Designing a minibinder for a mixed greasy and charged site on an XRE-family HTH protein

The chemical problem here is a surface that asks for two things at once. The target is a transcriptional regulator with an XRE-family helix-turn-helix domain, from Sphingobacteriaceae. The site we look at is mostly helical, and it sets greasy side chains beside several positive charges, with one acid among them. A binder has to cover the grease without burying charges unpaired, and has to place its own acids near the positive groups and away from the negative one. Everything that follows, structures and outcomes alike, is computed by a prediction model; no assay has measured any of it.

The target chain reads: MYANNPTIKFQICLPFVAMADKKDIFLVSFGKHLKEIREGKKVRSGKSISLRKLEQLSNVDFSQIHKIEIGQSAPSLTTLNSLATGLDITLAELVTFNVER

The binder we start from, 88 residues long, reads: SSEELKELLLELAEEFGLDEETKEIAEKIAKIIEEKGKVELLMKVWKDMFGEEINSGEELVAAIVQLGFDSKDALEEFYEAVEEALSQ

A model of the two together, with the target as the first chain:
Amino acid sequence: MYANNPTIKFQICLPFVAMADKKDIFLVSFGKHLKEIREGKKVRSGKSISLRKLEQLSNVDFSQIHKIEIGQSAPSLTTLNSLATGLDITLAELVTFNVER
Amino acid sequence: SSEELKELLLELAEEFGLDEETKEIAEKIAKIIEEKGKVELLMKVWKDMFGEEINSGEELVAAIVQLGFDSKDALEEFYEAVEEALSQ
């Protein structure tokens, strides 16, 4: 069915192509770091919070947090500060991460 | 039709290789999509969460599969939002 509809196939293929090929390793590394902090993996408190909870705590939209975590958006300095506040860590802690090669 | 959209969702989830936990969430969403009027409800939930207009059931299905491929957590939270909307 969908294989016989070029419009649907075109719409489906475009996002997957962009995702597979165009990752900025710096942004992907930061996004992974942010997710690990949000999941409590880098904070001894062990508290994992949801994307929706981080949205509530930081006042950064769910969609934006999601895109940052998957490496598809570069957060502004003010967004970084909002996320750090919502995560209850310093901005310095938030931006200290390893870039994986 | 709603049944065709359910089938499309399940087919794309398999074709694009969602892991088993993510496919389970997709299956729950597919069952909801099958019901009359629920595609429009999901489009509204999507707009509320992501700020994006979805203009067809097929676009919604593609967006849901993409979301699950990118992040099981995000798909799960979308599913929870759909369930909240259904309870109202």
């Amino acid at each position: 069915m969908y294989a016989n509809n070029p419009t649907i196939k075109f719409q489906i293929c475009l996002p997957f192509v962009a995702m597979a090929d165009k990752k900025d390793i710096f942004l992907v590394s930061f996004g992974k770091h942010l997710k690990e902090i949000r999941e409590g993996k880098k904070v001894r408190s062990g508290k994992s919070i949801s994307l929706r909870k981080l949205e509530q705590l930081s006042n950064v939209d769910f969609s934006q947090i999601h895109k940052i975590e998957i490496g598809q958006s570069a957060p502004s300095l003010t967004t970084l500060n909002s996320l750090a506040t919502g995560l209850d860590i310093t901005l310095a802690e938030l931006v200290t991460f390893n870039v994986e090669r | 039709s709603s049944e065709e959209l359910k089938e499309l969702l399940l087919e794309l989830a398999e074709e694009f290789g969602l892991d088993e936990e993510t496919k389970e969430i997709a299956e729950k969403i597919a069952k909801i999509i099958e019901e009359k009027g629920k595609v429009e409800l999901l489009m509204k939930v999507w707009k509320d969460m992501f700020g994006e207009e979805i203009n067809s059931g097929e676009e919604l299905v593609a967006a849901i599969v993409q979301l699950g491929f990118d992040s099981k957590d995000a798909l799960e939270e979308f599913y929870e939002a759909v369930e909240e909307a259904l309870s109202q």

On the target, the greasy part is Leu51, Phe62 and Ile70, with His66 close by. The positive part is Lys35, Arg38 and Arg52, and Glu39 is the acid. In the starting model, the binder's Met49 and Phe50 cover Phe62, its Leu67 and Ala74 lie against His66, and its Asp73 and Glu84 form salt bridges with the basic residues. This is our first working design.

The first variant is D70I, in helix 4 of the binder. It is predicted to be strongly deleterious. The binder's Asp70 rests against the target's Ile70; with isoleucine there, the model no longer settles on a reliable placement. Greasy against greasy looks sensible on paper, so we infer that the lost negative charge matters. The working design stays as it was.

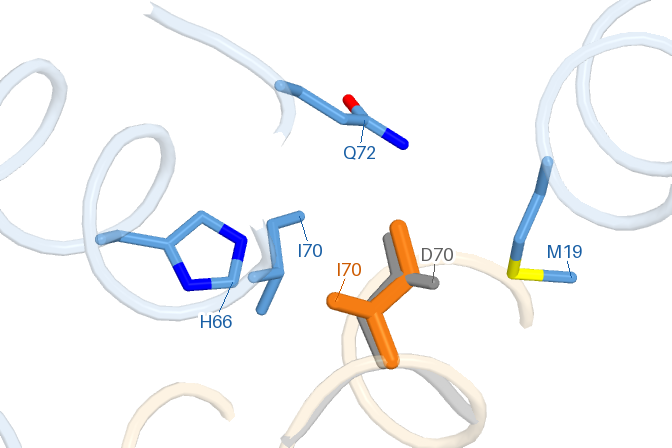
Close-up of D70I laid onto the earlier design's pose, with the old side chain gray, the new one orange and the target's Met19, His66, Ile70 and Gln72 blue. These views use one predicted model apiece and draw its polar contacts as dashes; the description keeps to bonds found in a majority of the models.

Next comes F16I, in helix 1 of the binder. This substitution is predicted to be neutral. The binder's Phe16 touches the target's Ile12 and Phe16, and isoleucine keeps only the Phe16 contact. One greasy side chain replaces another, which may be why little changes. We do not carry it forward.

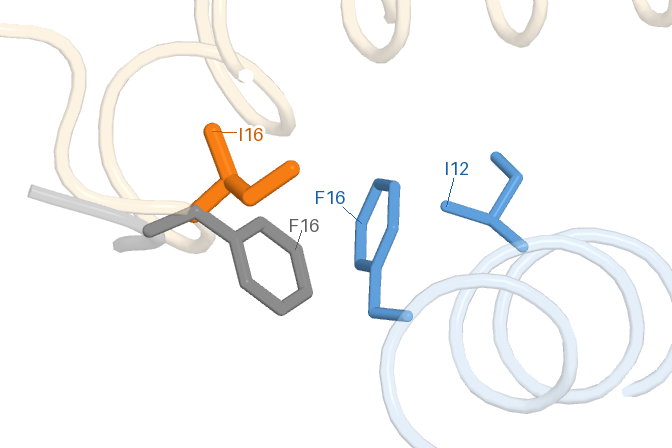
Close-up of F16I, with the target's Ile12 and Phe16 drawn.

Now we turn to helix 5 with A81N. By the score this variant is far inferior, and the working design is kept. Ala81 only grazes the target's Arg52, and with asparagine the model loses confidence in the whole pose. Asparagine is larger than alanine, so a shortage of room is a plausible reason.

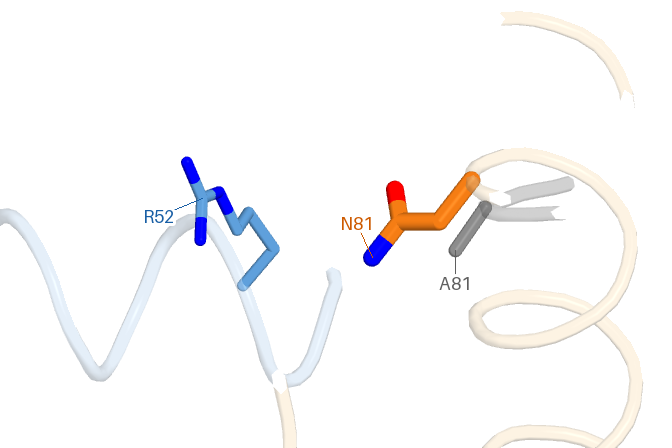
Close-up of A81N, with the target's Arg52 drawn.

The variant F69K puts a lysine near the end of helix 4. Predicted binding is stronger, and F69K joins the working design. Phe69 lies against the target's Phe16, whereas Lys69 holds no lasting contact there. Elsewhere, the binder's Met49 now also reaches Arg52. The contacts don't show why losing an aromatic contact helps; perhaps a charged side chain is simply more at ease at an exposed edge.

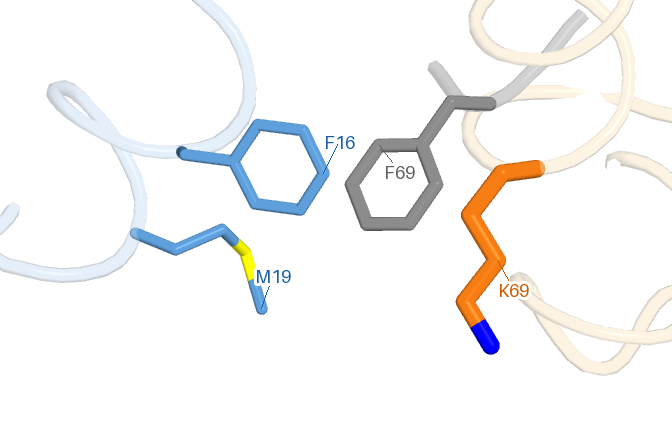
Close-up of F69K, with the target's Phe16 and Met19 drawn.

I54H changes a loop residue of the binder. It is predicted to be neutral, and is not adopted. Neither isoleucine nor histidine holds on to the target. The nearby Glu52 does lose its salt bridge with the target's Lys67, with no visible penalty, which suggests that this ion pair contributes little.

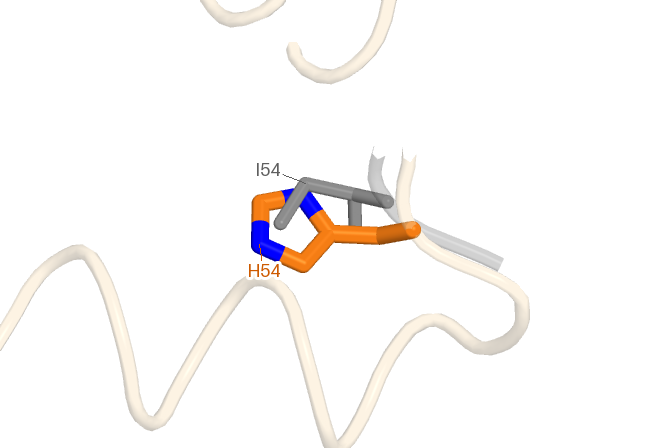
Close-up of I54H, with the old binder laid onto the new pose and no target residue close enough to be drawn.

Two substitutions in helix 5 come together in E77M/E80S. The modelled interaction gets weaker, so the working design is unchanged. Glu77 lies against Ser50, Leu51 and Phe62, hydrogen-bonds through its side chain to the backbone of Leu51 and Arg52, and pairs with Arg52's charge; Glu80 pairs with Arg52 too. In the variant the binder shifts: Met77 rests on Ser63 and His66, and Ser80 hydrogen-bonds to His66. Both new side chains are neutral, so the likely cost is the lost charge pairing with Arg52, though we cannot divide it between the two positions.

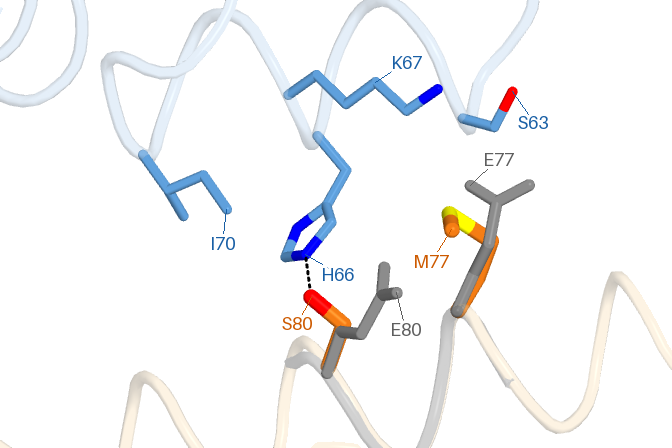
Close-up of E77M/E80S, with the old binder laid onto the new pose and the target's Ser63, His66, Lys67 and Ile70 drawn.

At the same position, E77D keeps the acid but shortens it. This one is predicted to be beneficial, and it becomes part of the working design. Asp77 keeps the side-chain hydrogen bonds to the backbone of Leu51 and Arg52, and still lies against Arg52 and Phe62. It gives up the contacts with Ser50 and Leu51's side chain and the salt bridge with Arg52, and the salt bridges of Glu52 and Glu80 go as well. A shorter acid may simply fit better here, but a tally of contacts would not have told us so.

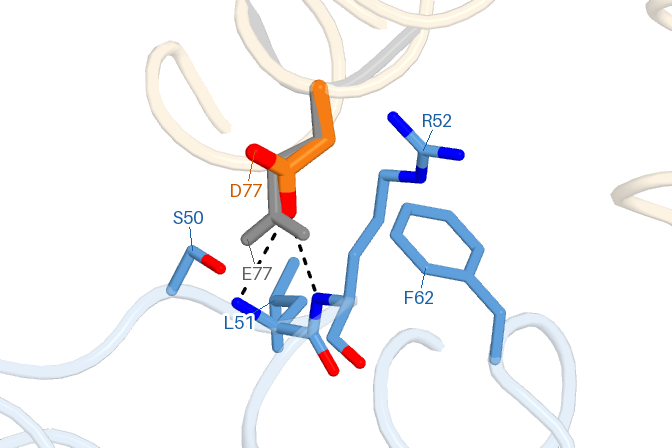
Close-up of E77D, with the old binder laid onto the new pose and the target's Ser50, Leu51, Arg52 and Phe62 drawn.

K36E reverses a charge in a binder loop. The prediction calls it neutral, and we leave it out. Neither lysine nor glutamate has a lasting contact with the target, so even a full charge reversal has little to act on.

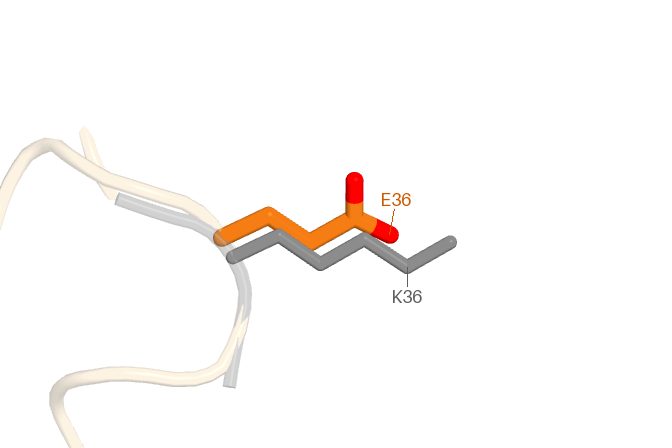
Close-up of K36E, with no target residue close enough to be drawn.

W46Y, in helix 3, swaps one aromatic for another. By the score it is neither superior nor inferior, and the working design stands. Position 46 makes no lasting contact with the target in either form, which fits the flat result.

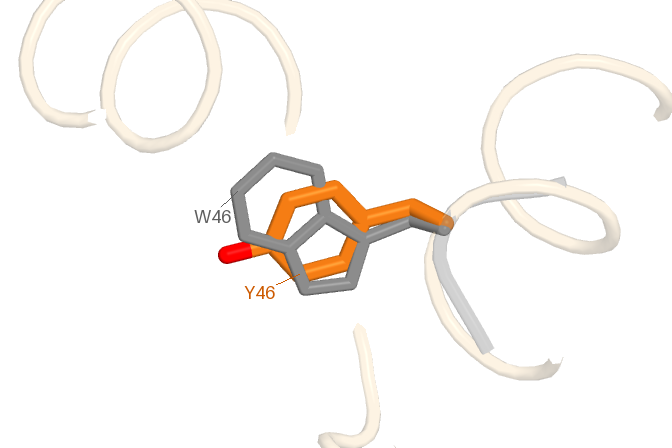
Close-up of W46Y, with no target residue close enough to be drawn.

Back in helix 4, we take V65L/D70N as a pair. Predicted binding is much weaker, and neither substitution is kept. Val65 touches the target's Phe16 and Asp70 touches Ile70; in the variant the pose changes and both contacts disappear. Asparagine resembles aspartate in size but has no charge, so the lost charge is again a reasonable suspect, with the caveat that Leu65 may share the blame.

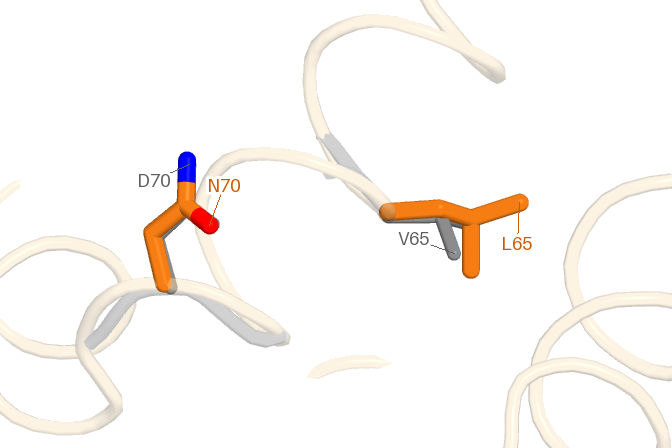
Close-up of V65L/D70N, with the old binder laid onto the new pose and no target residue close enough to be drawn.

A81E returns to the alanine in helix 5. It is predicted to be strongly deleterious, and the working design holds. An acid beside the target's Arg52 might be expected to help, yet the model finds no dependable pose. Glutamate, like asparagine, is bigger than alanine, so the idea of limited room fits both.

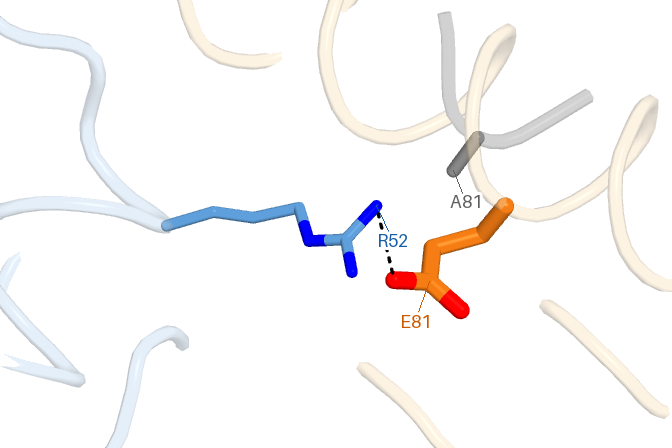
Close-up of A81E, with the target's Arg52 drawn.

The variant E24K/F50L joins a change in helix 2 to one in helix 3. It is superior by the score, and both substitutions enter the working design. Position 24 has no lasting contact with the target before or after. Phe50 covers Phe62 and Ser63, while Leu50 keeps Phe62 and lets Ser63 go. Leucine is smaller but still greasy, so the main greasy contact survives; which of the two substitutions brings the gain remains open.

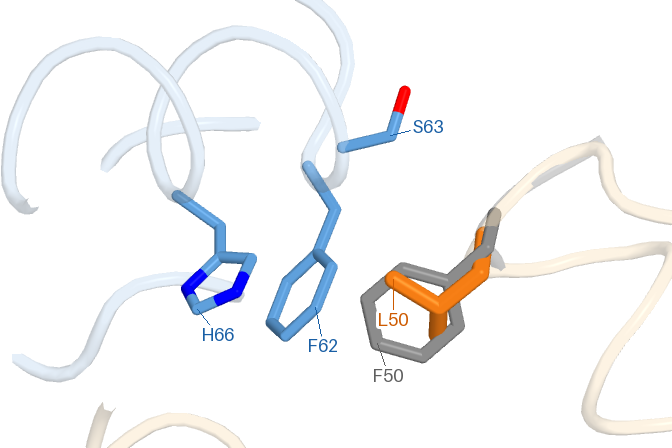
Close-up of F50L from the variant E24K/F50L, with the target's Phe62, Ser63 and His66 drawn.

With L9I/E52D, in helix 1 and a loop, the change is conservative at both places. The outcome is neutral, and the pair is set aside. Neither position holds the target in the working design or the variant, and greasy stays greasy while acid stays acid.

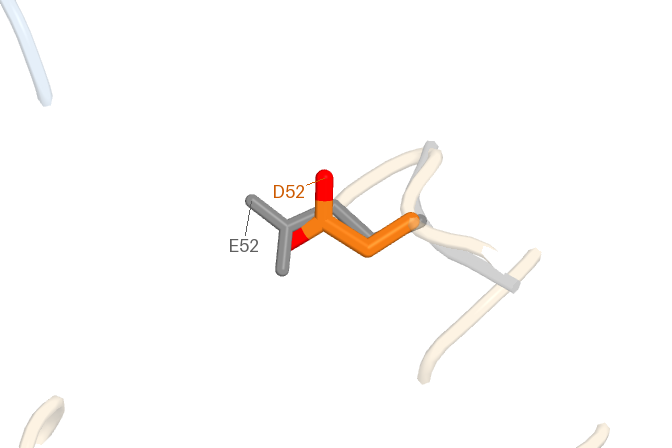
Close-up of E52D from the variant L9I/E52D, with the old binder laid onto the new pose and no target residue close enough to be drawn.

F16Y revisits helix 1. This too is predicted to be neutral, and phenylalanine stays. In the current working design Phe16 no longer has a lasting contact with the target, and Tyr16 finds none. The added hydroxyl appears to have nothing to work with.

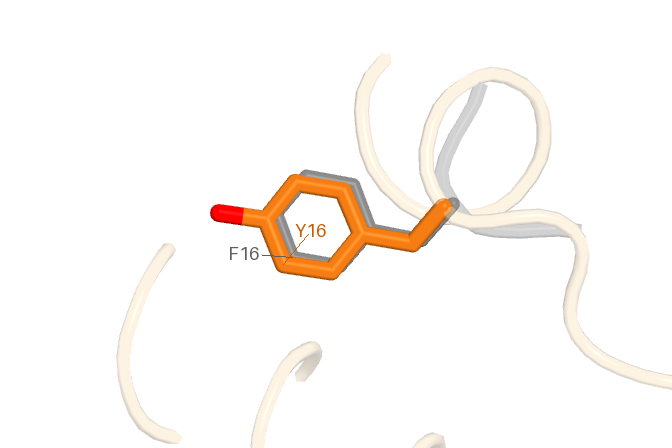
Close-up of F16Y, with no target residue close enough to be drawn.

D77E/E80S puts the longer acid back at 77 and a serine at 80. The variant is inferior by the score, and Asp77 and Glu80 remain. Glu77 recovers Ser50, Leu51 and the salt bridge with Arg52, and keeps its hydrogen bonds to the backbone; position 80 only grazes Arg52 in either form. More contacts come with weaker predicted binding, in line with a preference for the shorter acid, although Ser80 may contribute.

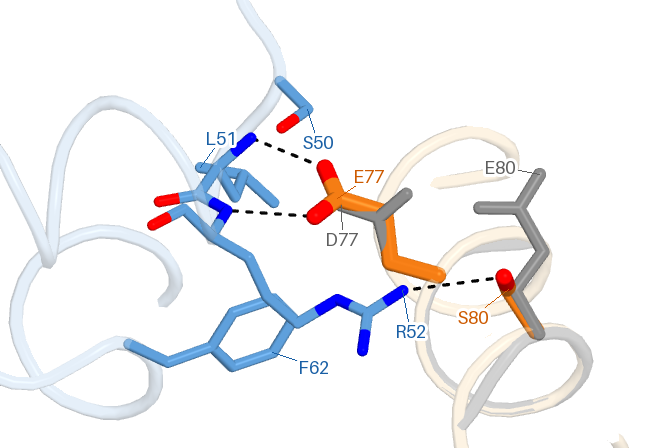
Close-up of D77E/E80S, with the old binder laid onto the new pose and the target's Ser50, Leu51, Arg52 and Phe62 drawn.

L9I/E27K pairs the helix 1 substitution with a charge reversal in helix 2. Predicted binding is unchanged, so the working design is too. Neither residue holds the target before or after, and changes this remote from the interface have little to influence.

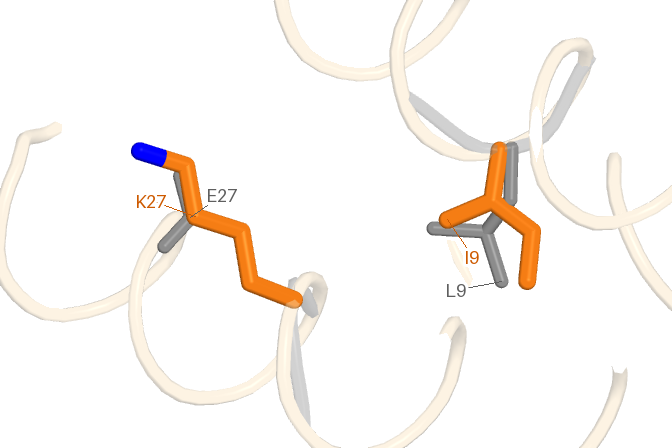
Close-up of L9I/E27K, with the old binder laid onto the new pose and no target residue close enough to be drawn.

D70T tests a small polar side chain in helix 4. It is predicted to be deleterious, and aspartate stays. Thr70 still touches the target's Ile70, and the binder even gains contacts from Phe16 to Cys13 and from Ala74 to Phe62. What threonine lacks is the negative charge, the same loss seen with isoleucine and asparagine.

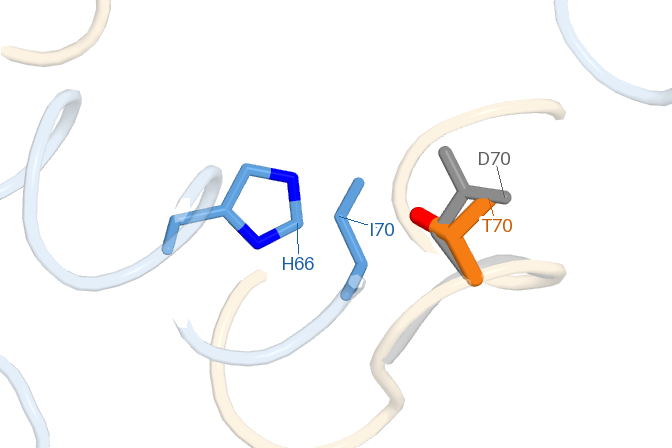
Close-up of D70T, with the old binder laid onto the new pose and the target's His66 and Ile70 drawn.

That was the last variant, so the working design is now the overall best: the start plus F69K, E77D, E24K and F50L. Its predicted binding is far stronger than the start's, and its modelled interface is confident.

The final binder reads: SSEELKELLLELAEEFGLDEETKKIAEKIAKIIEEKGKVELLMKVWKDMLGEEINSGEELVAAIVQLGKDSKDALEDFYEAVEEALSQ

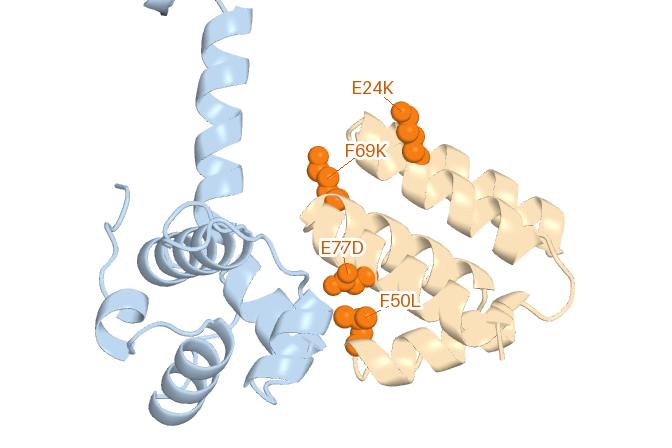
The whole final complex, with the target pale blue, the binder pale orange and the side chains that differ from the start shown as orange spheres.

So what does this target want from a binder? The predictions favor a compact greasy patch, with Met49 and Leu50 on the target's Phe62, and Leu67 and Ala74 on His66. Leucine at 50 is acceptable, though its own share of the gain is unproven. Around that patch they favor acids: Asp73 pairs with Arg38 despite sitting near Glu39, and Glu84 pairs with Arg52. At 77 a short acid looks best, reaching the backbone of Leu51 and Arg52. At 70 aspartate should stay, since every replacement tried there does worse, even if one of them came with a partner. At 81 alanine should stay, as both larger polar residues are predicted to do serious harm. Lysine suits 69 better than phenylalanine. Positions without a lasting hold on the target, such as 36 and 46, tolerate the changes tried but offer no gain. And a longer list of contacts is no guarantee of stronger predicted binding.